The target is an actinomycete pyridoxamine 5'-phosphate oxidase N-terminal domain-containing protein: MADDTYDPRTLIADSSLGILATIRANGLPQLSPVTTVYDRDADTVLVSMTAGRAKTVNLRRDPRAAVEFTSADGYTWATAEGAVTLTGPGTEPDGPEVDALVEYYRRGAGEHPDWDEYRSVMVSDRRVLMTLHIERVYGEKLR

The starting binder is a 112-residue nanobody: EVQLVESGGGLVQAGGSLRLSCVASGIDFSESILAWYRQPPGNERDWVATILEFKTEYADSVKGRFTVSRDNAKNTLYLQMNSLEPEDTATYYCWDMNSGIWGQGTLVTVSS

Computed backbone of the complex, before any changes:
């Protein structure tokens, strides 16, 4: 619980780029840049990824994760930690796994100009939706 | 293996337009964070624009004149350049943040 005026969730909500940390089989962290969407009502961070990437493989084995956010000027940062659920990859363009990716896109960008094409690509890319259920948030405003 | 190939450069008069393309292979294109950079003759490589899945950011010098877009079905990143000025003369590169790989570049020359 922070005593200052800075609420780290403000930066999380205002950010579209984060660094995702996952846990490798040998216990070392694996870090990668990801596009993020914050769902305020659910208090979750959403990330789309393909099934075969290292981060995705790591999360299937160990769902503990963190996402770090840094402001453009580098003086404000936030970290969200929690457990991840993975949805997908879906094999049906009209299936519930792809529906979840459609809602993720709608939340992050609004209407896609061609939803049929979007759904098809999500299947062929083997896209998976990561949902980080935030358990802890911390950060600093450094000025 | 990751490869990025730019095309669409050429000679154009000031005030004109060009559209650059960058075709990517060996990456998960729709997930990737991609950017355009440019290197004016005899100068360092300068950031032009970055496209995340949902958001595009531009350098102040090109904002309002350049537009970045992507076509995930074709694994292609675009840079639409309008109202070109002689100071836009440079070799333009695409870059994939996730892999760190650069394309070989395409030359744009804007004559006055």
């Amino acid at each position: 619980m922070a005593d200052d005026t800075y609420d780290p969730r403000t930066l999380i909500a205002d950010s579209s780029l984060g660094i995702l940390a996952t846990i490798r089989a040998n216990g070392l962290p694996q870090l990668s840049p990801v596009t993020t969407v914050y769902d305020r009502d659910a208090d979750t961070v959403l990330v789309s990824m393909t099934a075969g990437r290292a981060k995705t493989v790591n999360l299937r084995r160990d769902p503990r994760a963190a996402v770090e956010f840094t402001s453009a000027d580098g003086y404000t940062w936030a970290t969200a930690e929690g457990a991840v659920t993975l949805t997908g990859p879906g094999t049906e363009p009209d299936g519930p796994e792809v529906d979840a990716l459609v809602e993720y896109y709608r939340r992050g960008a609004g209407e896609h100009p061609d939803w049929d094409e979007y759904r098809s690509v999500m299947v062929s890319d083997r896209r998976v939706l990561m949902t980080l259920h935030i358990e802890r948030v911390y950060g600093e405003k450094l000025r | 293996e990751v490869q990025l190939v730019e095309s669409g450069g050429g000679l154009v008069q000031a005030g004109g337009s060009l559209r650059l393309s960058c075709v990517a292979s060996g990456i998960d294109f729709s997930e990737s964070i991609l950017a355009w950079y440019r290197q004016p003759p005899g100068n360092e490589r300068d950031w032009v624009a970055t496209i995340l899945e949902f958001k595009t950011e531009y350098a102040d010098s090109v904002k309002g004149r350049f537009t970045v877009s992507r076509d995930n079905a074709k694994n292609t990143l675009y840079l639409q350049m309008n109202s070109l000025e002689p100071e836009d003369t440079a070799t333009y590169y695409c870059w994939d943040m996730n892999s760190g790989i650069w394309g070989q570049g395409t030359l744009v020359t804007v004559s006055s």

The site spans target strands carrying Leu17, Pro33 to Thr35, Val37, Ser48 to Thr50 and Arg127. Loops add Ser16 and Arg53, and helices supply Lys55, Tyr104, Tyr105, Gly108, Ala109, Val121 and Asp125. Numbering runs sequentially along each chain and follows no antibody scheme.

All structures and outcomes here are computed, so experiments might show something different. Each mutant carries substitutions in the nanobody and is compared with its parent, the current lead, which at first is the starting design.

Would you rate p.Phe54Val as positive, negative, or null for predicted affinity?

Result: Positive, most likely. In CDR2, Val54 keeps the phenylalanine's contacts with target Val37, Tyr104, Tyr105, Gly108 and Ala109, although both it and binder Glu53 lose touch with target Thr35. Elsewhere, binder Asn72 reaches target Val121, and binder Met97 reaches target Leu17. A smaller nonpolar side chain may let the nanobody settle more comfortably. This mutant becomes the current lead.

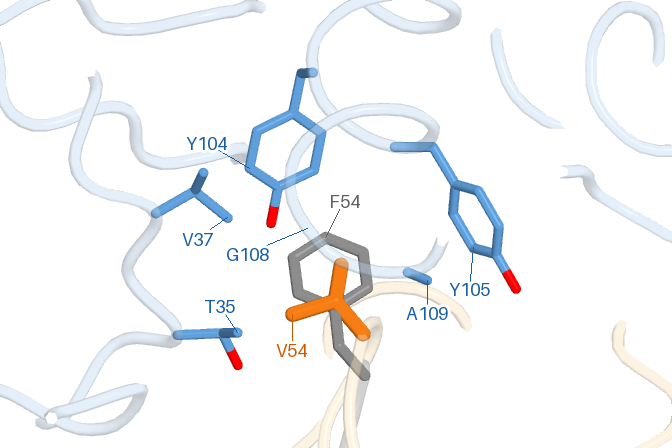
Close-up of p.Phe54Val, with the old side chain gray, the new one orange, and target residues including Val37, Tyr104 and Tyr105 blue. In every panel, a dashed line is a polar contact in that particular model; the text counts only contacts that most of the models share.

Does p.Glu31Leu + p.Leu52Asn strengthen or weaken the modelled complex?

Result: It strengthens it. In CDR1, Glu31 formed salt bridges with target Arg53 and Lys55, whereas Leu31 lies against target Ser48, Met49 and Arg127. In CDR2, Asn52 gives up the leucine's contact with target Leu17 but hydrogen-bonds to the side chain and backbone of target Ser16. Either the new packing or the new polar bonds could repay the lost charge pairing. Both substitutions are carried forward.

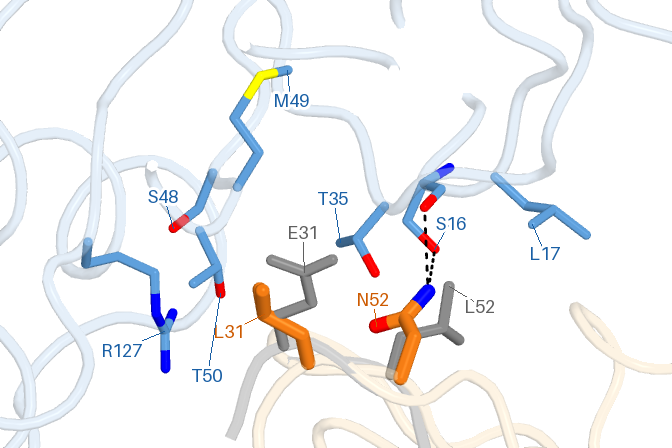
Close-up of p.Glu31Leu + p.Leu52Asn with target Ser16, Ser48, Met49 and Arg127.

Could you tell me whether p.Val54Thr improves affinity for the target?

Result: No, predicted affinity drops. Binder Thr54 still touches target Gly108 and Ala109 but loses Thr35 and Val37. Threonine is shaped like valine, with a hydroxyl replacing a methyl, so this patch appears to prefer a nonpolar partner. Val54 stays.

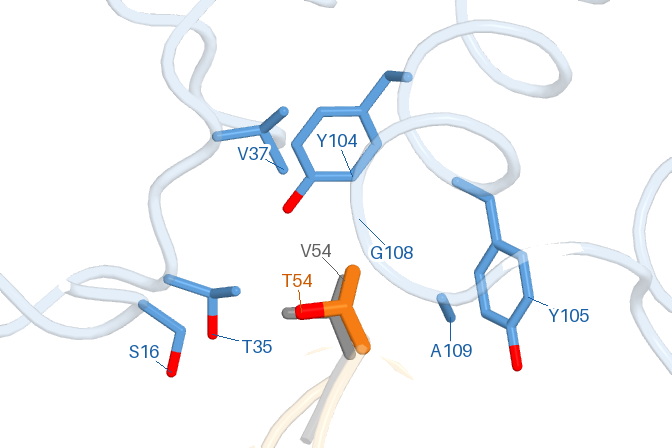
Close-up of p.Val54Thr with target Thr35, Val37, Gly108 and Ala109.

Does p.Asp28Pro + p.Ile33Phe make the binder–target association less stable?

Result: Yes, it is predicted to be far less stable, and the mutant cannot be placed reliably. In the current lead's CDR1, Asp28 bonds to target Thr50 and Arg53, while Ile33 rests on target Leu17, Pro33 and Val34. Proline removes the charge and phenylalanine may crowd its neighbours, but their effects cannot be separated. Neither is kept.

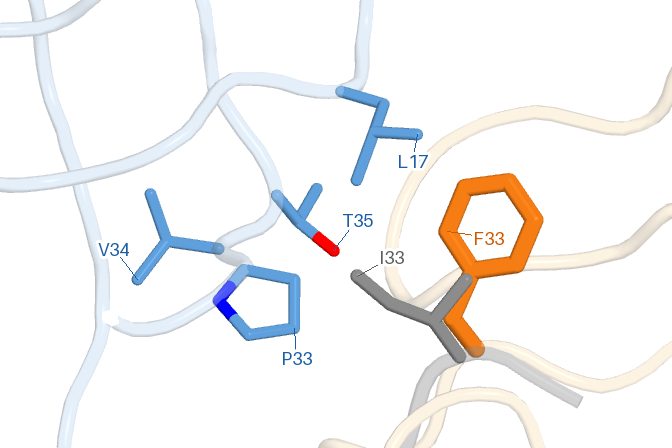
Close-up of p.Ile33Phe with target Leu17, Pro33, Val34 and Thr35.

Is p.Ile33Leu + p.Asn52Ser positive, negative, or null for predicted affinity?

Result: Strongly negative, most likely. No dependable bound structure emerges, so any explanation rests on the old contacts. Leucine branches differently and may fit target Pro33 and Val34 less well, while serine may be too short to reproduce the asparagine's bonds to target Ser16. The current lead stands.

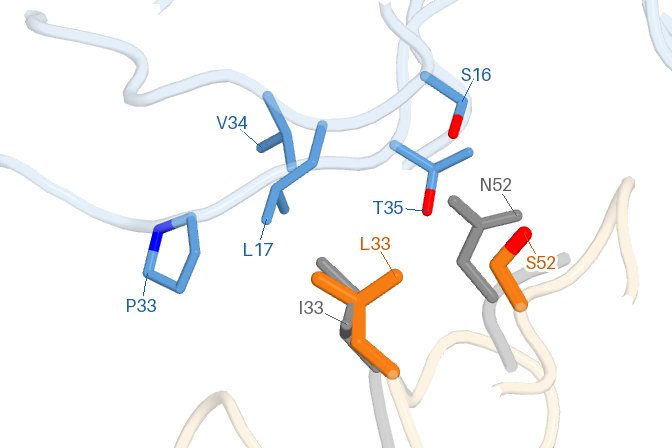
Close-up of p.Ile33Leu + p.Asn52Ser with target Ser16, Leu17, Pro33 and Val34.

Does p.Leu31Tyr + p.Ile33Val strengthen or weaken the complex?

Result: It weakens the predicted complex greatly, leaving the nanobody's position uncertain. Tyrosine may be too bulky where leucine met target Ser48, Met49 and Arg127, and valine offers less surface to the target's Pro33 patch. Either could be responsible, and both are dropped.

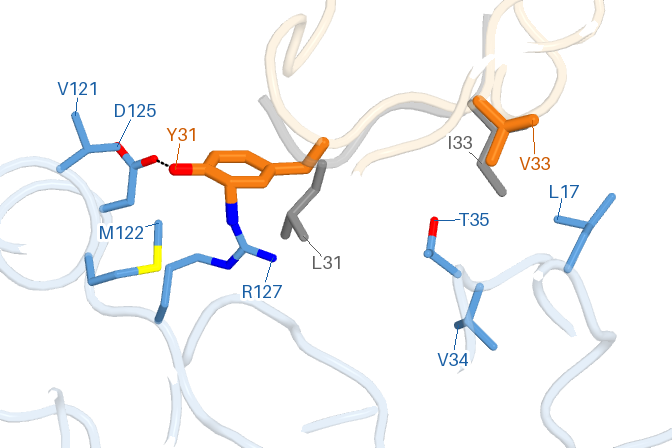
Close-up of p.Leu31Tyr + p.Ile33Val with target Leu17, Val34, Met122 and Arg127.

Can you say whether p.Ser30Trp + p.Leu31Gln improves affinity?

Result: No, computed affinity falls. In CDR1, Ser30 hydrogen-bonded to target Asp125 and Arg127, while Trp30 instead leans on target Glu117 and Val121. Binder Gln31 gains a hydrogen bond to target Thr50 but loses Ser48, and binder Asp28 comes near the like charge of target Asp125. The new contacts apparently fail to offset these costs, and the mutant is set aside.

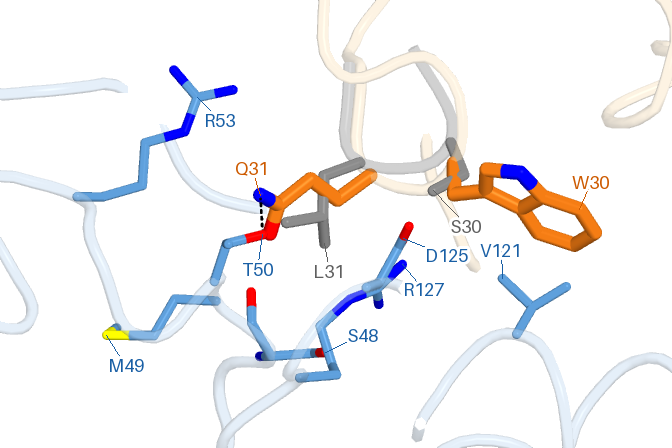
Close-up of p.Ser30Trp + p.Leu31Gln with target Thr50, Val121, Asp125 and Arg127.

Does p.Ser30Gln + p.Asn52Ser + p.Glu53Tyr make the association less stable?

Result: Yes, the modelled association becomes much less stable, with no trustworthy arrangement to inspect. The replaced residues all made polar contacts: binder Ser30 with target Asp125 and Arg127, Asn52 with target Ser16, and Glu53 with target Tyr104 and Arg127. Disturbing that network plausibly explains the loss, though no single substitution can be blamed. None is retained.

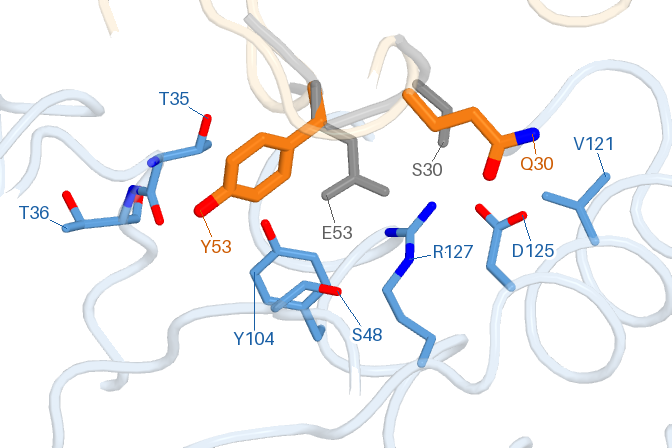
Close-up of p.Ser30Gln + p.Glu53Tyr, laid onto the earlier design's pose, with target Tyr104, Asp125 and Arg127.

How would you rate p.Asp28Ser + p.Ser30Lys for predicted affinity: positive, negative, or null?

Result: Very negative, most likely. Binder Ser28 makes no lasting contact, forfeiting the aspartate's hydrogen bond to target Thr50 and salt bridge with Arg53. Binder Lys30 only grazes target Val121 and Asp125, and the serine's hydrogen bonds are gone. A more positive CDR1 probably also suits the target's nearby arginines poorly. The current lead is unchanged.

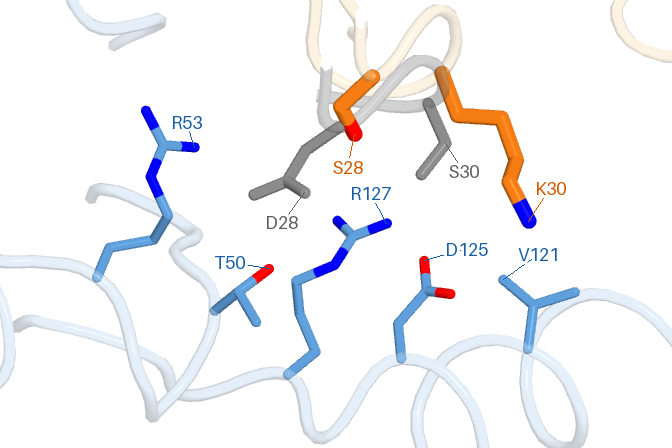
Close-up of p.Asp28Ser + p.Ser30Lys with target Thr50, Arg53, Asp125 and Arg127.

Does p.Leu31Arg strengthen or weaken the complex with the target?

Result: It is predicted to weaken it severely, and no clear binding mode remains. Binder Leu31 sat against target Ser48, Met49 and Arg127. Arginine would bring a long, positive side chain beside the last of these, so repulsion and crowding are both plausible. The current lead keeps its leucine.

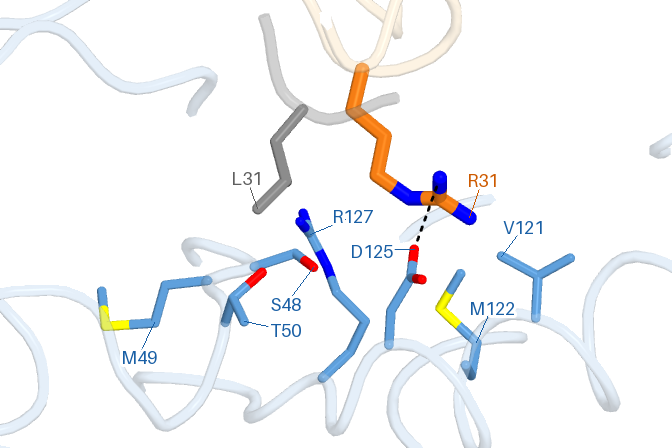
Close-up of p.Leu31Arg with target Ser48, Met49, Asp125 and Arg127.

Could you tell me whether p.Glu53Ala improves this binder's affinity?

Result: No, expected affinity drops sharply, and the mutant finds no convincing place on the target. Alanine can make neither the glutamate's salt bridge with target Arg127 nor its hydrogen bond to target Tyr104. As the only substitution here, it suggests that this CDR2 side chain is an anchor. Glu53 stays.

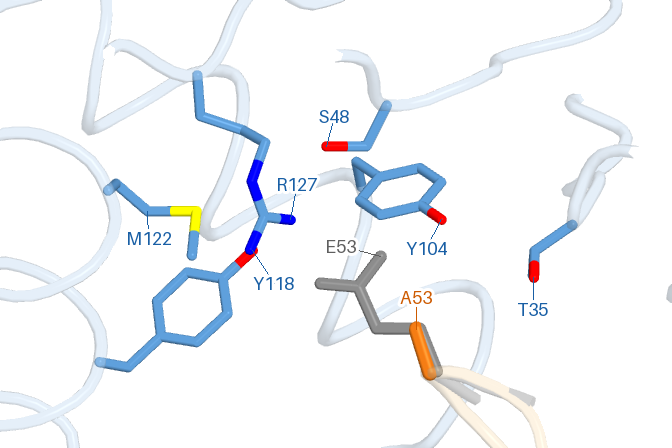
Close-up of p.Glu53Ala, laid onto the earlier design's pose, with target Thr35, Tyr104 and Arg127.

Does p.Leu31Ile + p.Asn52Gln + p.Lys55Arg make the association less stable?

Result: Yes, computed stability declines. In CDR2, Gln52 keeps the bonds to target Ser16 and adds hydrogen bonding to Thr35, while binder Arg55 reaches the backbone of target Asp14. Against this, binder Ile31 loses target Ser48, Ile33 loses target Leu17, and Glu53 loses its bond to target Tyr104. These mixed changes do not clearly explain the decline, and the mutant is not adopted.

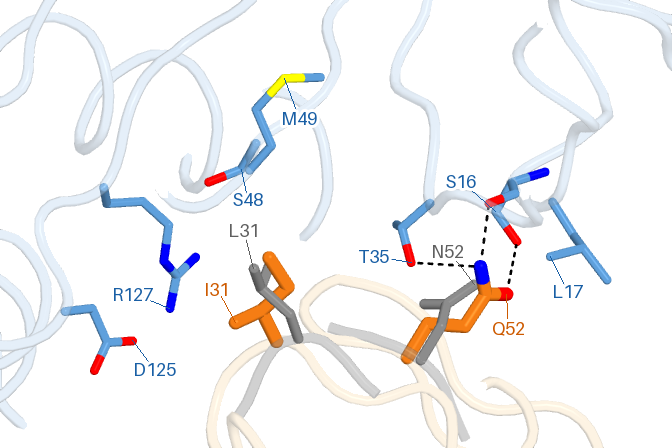
Close-up of p.Leu31Ile + p.Asn52Gln with target Ser16, Thr35, Met49 and Arg127.

Would you rate p.Asp28Glu + p.Ser30Thr + p.Ser32Ala as positive, negative, or null for predicted affinity?

Result: Positive, most likely. Binder Glu28 preserves the bonds to target Thr50 and Arg53 and now also rests against Thr50. Binder Thr30 keeps the hydrogen bond to target Arg127 and trades bonding to Asp125 for contact with Val121. Binder position 32 has no stable contact before or after. Adding a little carbon while retaining the polar groups may improve CDR1's fit. All three substitutions enter the current lead.

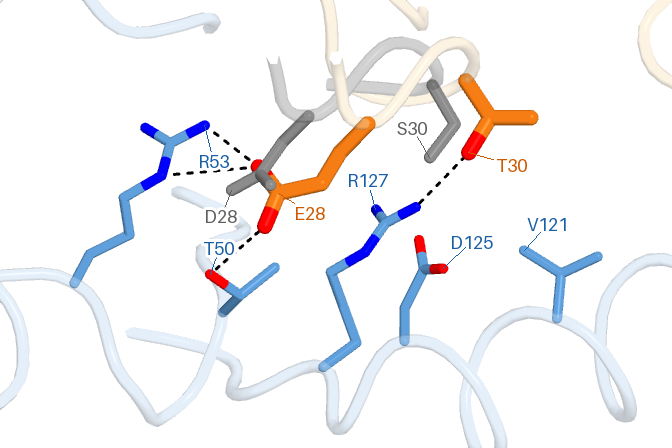
Close-up of p.Asp28Glu + p.Ser30Thr with target Thr50, Arg53, Val121 and Arg127.

Does p.Leu31Ile + p.Asn98Glu strengthen or weaken the modelled complex?

Result: It strengthens it. In CDR3, Asn98 only brushed target Arg53, whereas Glu98 forms salt bridges with target Arg53 and Lys55. Binder Ile31 keeps the leucine's partners, and binder Glu53 loses its hydrogen bond to target Tyr104. The new charge pairing is an appealing explanation, but it is not tested apart from the isoleucine. Both are carried forward.

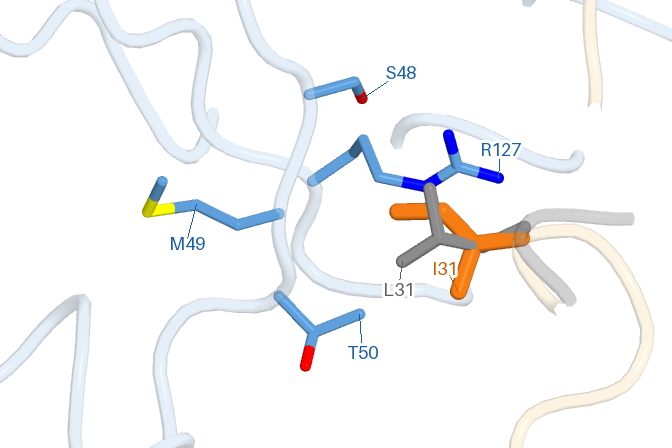
Close-up of p.Leu31Ile with target Ser48, Met49, Thr50 and Arg127.

Can you tell whether p.Ile31Gln + p.Ile33Leu improves affinity?

Result: No, predicted affinity falls steeply. Binder Gln31 hydrogen-bonds to target Thr50 but leaves Ser48 and Met49, and binder Leu33 exchanges target Val34 for Leu17. Although binder Glu53 regains its bond to target Tyr104, the added hydrogen bonding seems a poor replacement for the isoleucines' packing. Both isoleucines stay.

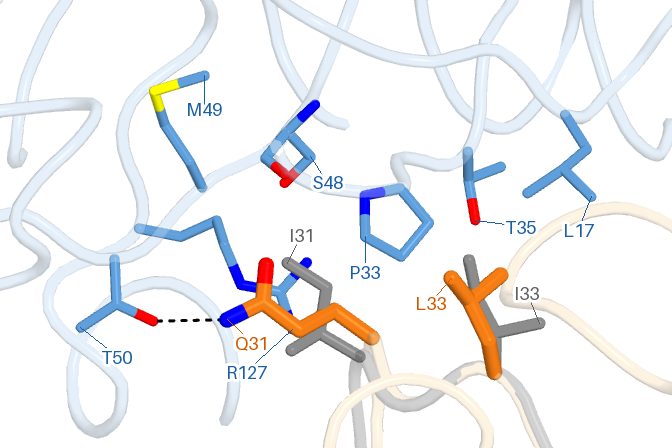
Close-up of p.Ile31Gln + p.Ile33Leu with target Leu17, Pro33, Met49 and Thr50.

Does p.Val54Pro + p.Glu98Ser make the association less stable?

Result: Yes, it is expected to be far less stable, and the bound geometry is unresolved. Proline may distort CDR2 where valine met target Thr35, Val37, Tyr104, Gly108 and Ala109. Serine, being uncharged, cannot keep the salt bridges with target Arg53 and Lys55. Either could account for the loss, and neither is kept.

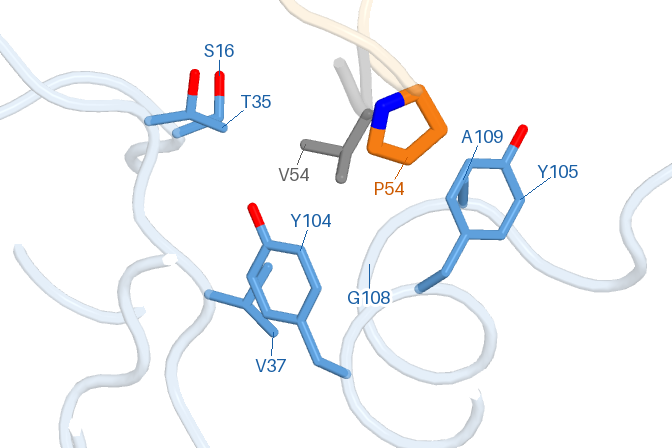
Close-up of p.Val54Pro, laid onto the earlier design's pose, with target Val37, Tyr104, Gly108 and Ala109.

Is p.Glu28Asn + p.Ile33Leu + p.Glu53Asp positive, negative, or null for predicted affinity?

Result: Heavily negative, most likely, with no reliable structure of the complex. Binder Asn28 lacks the charge that paired with target Arg53, Leu33 changes the shape presented to target Pro33 and Val34, and Asp53 may be too short to reach target Arg127. Their separate shares are unknown, and the current lead holds.

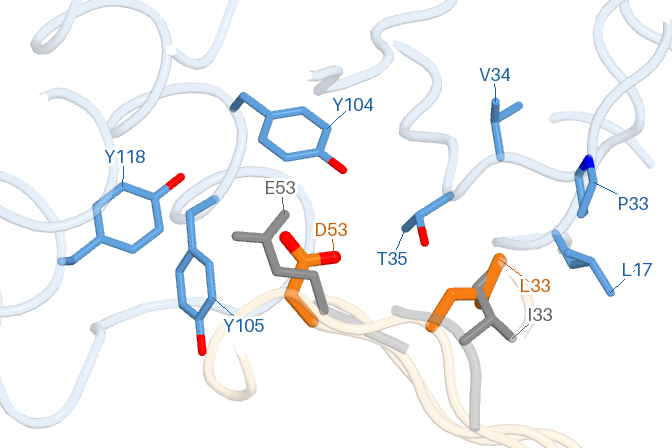
Close-up of p.Ile33Leu + p.Glu53Asp with target Pro33, Val34, Tyr104 and Tyr105.

The best design overall is p.Asp28Glu + p.Ser30Thr + p.Glu31Ile + p.Ser32Ala + p.Leu52Asn + p.Phe54Val + p.Asn98Glu. It is predicted to bind far better than the starting nanobody, and its interface is modelled with confidence.

Its sequence is: EVQLVESGGGLVQAGGSLRLSCVASGIEFTIAILAWYRQPPGNERDWVATINEVKTEYADSVKGRFTVSRDNAKNTLYLQMNSLEPEDTATYYCWDMESGIWGQGTLVTVSS

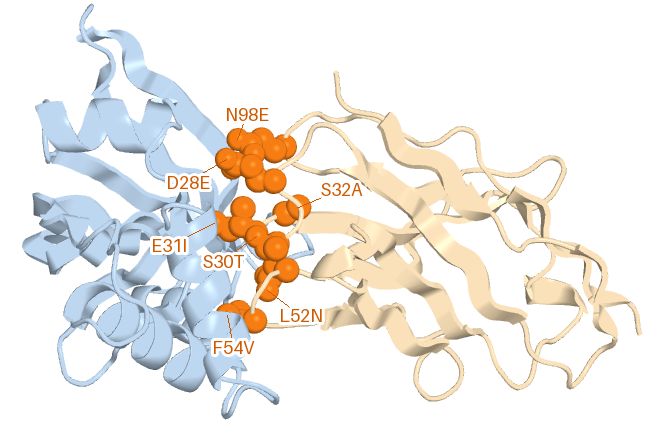
The whole final complex, with the target pale blue, the binder pale orange, and side chains that differ from the start as orange spheres.

For this target, the predictions favor acidic side chains facing its basic residues: binder Glu28 at target Arg53, Glu98 at target Arg53 and Lys55, and Glu53 at target Arg127. Small polar residues complete the network, with binder Thr30 bonding to target Asp125 and Arg127 in the final model, and binder Asn52 to target Ser16.

They also favor compact, branched, nonpolar side chains: binder Ile31 against target Ser48, Met49 and Arg127, Ile33 against target Pro33 and Val34, and Val54 between target Val37 and the helix bearing Gly108 and Ala109. The evidence is most direct at binder positions 31, 53 and 54, where substitutions are tested alone.

The predictions argue against arginine at binder position 31, removing the acid at 53, and phenylalanine or threonine in place of valine at 54. Less directly, combined substitutions caution against a neutral residue at 28 or 98, a long or bulky one at 30, glutamine or tyrosine at 31, and replacing the binder's Ile33 or Asn52.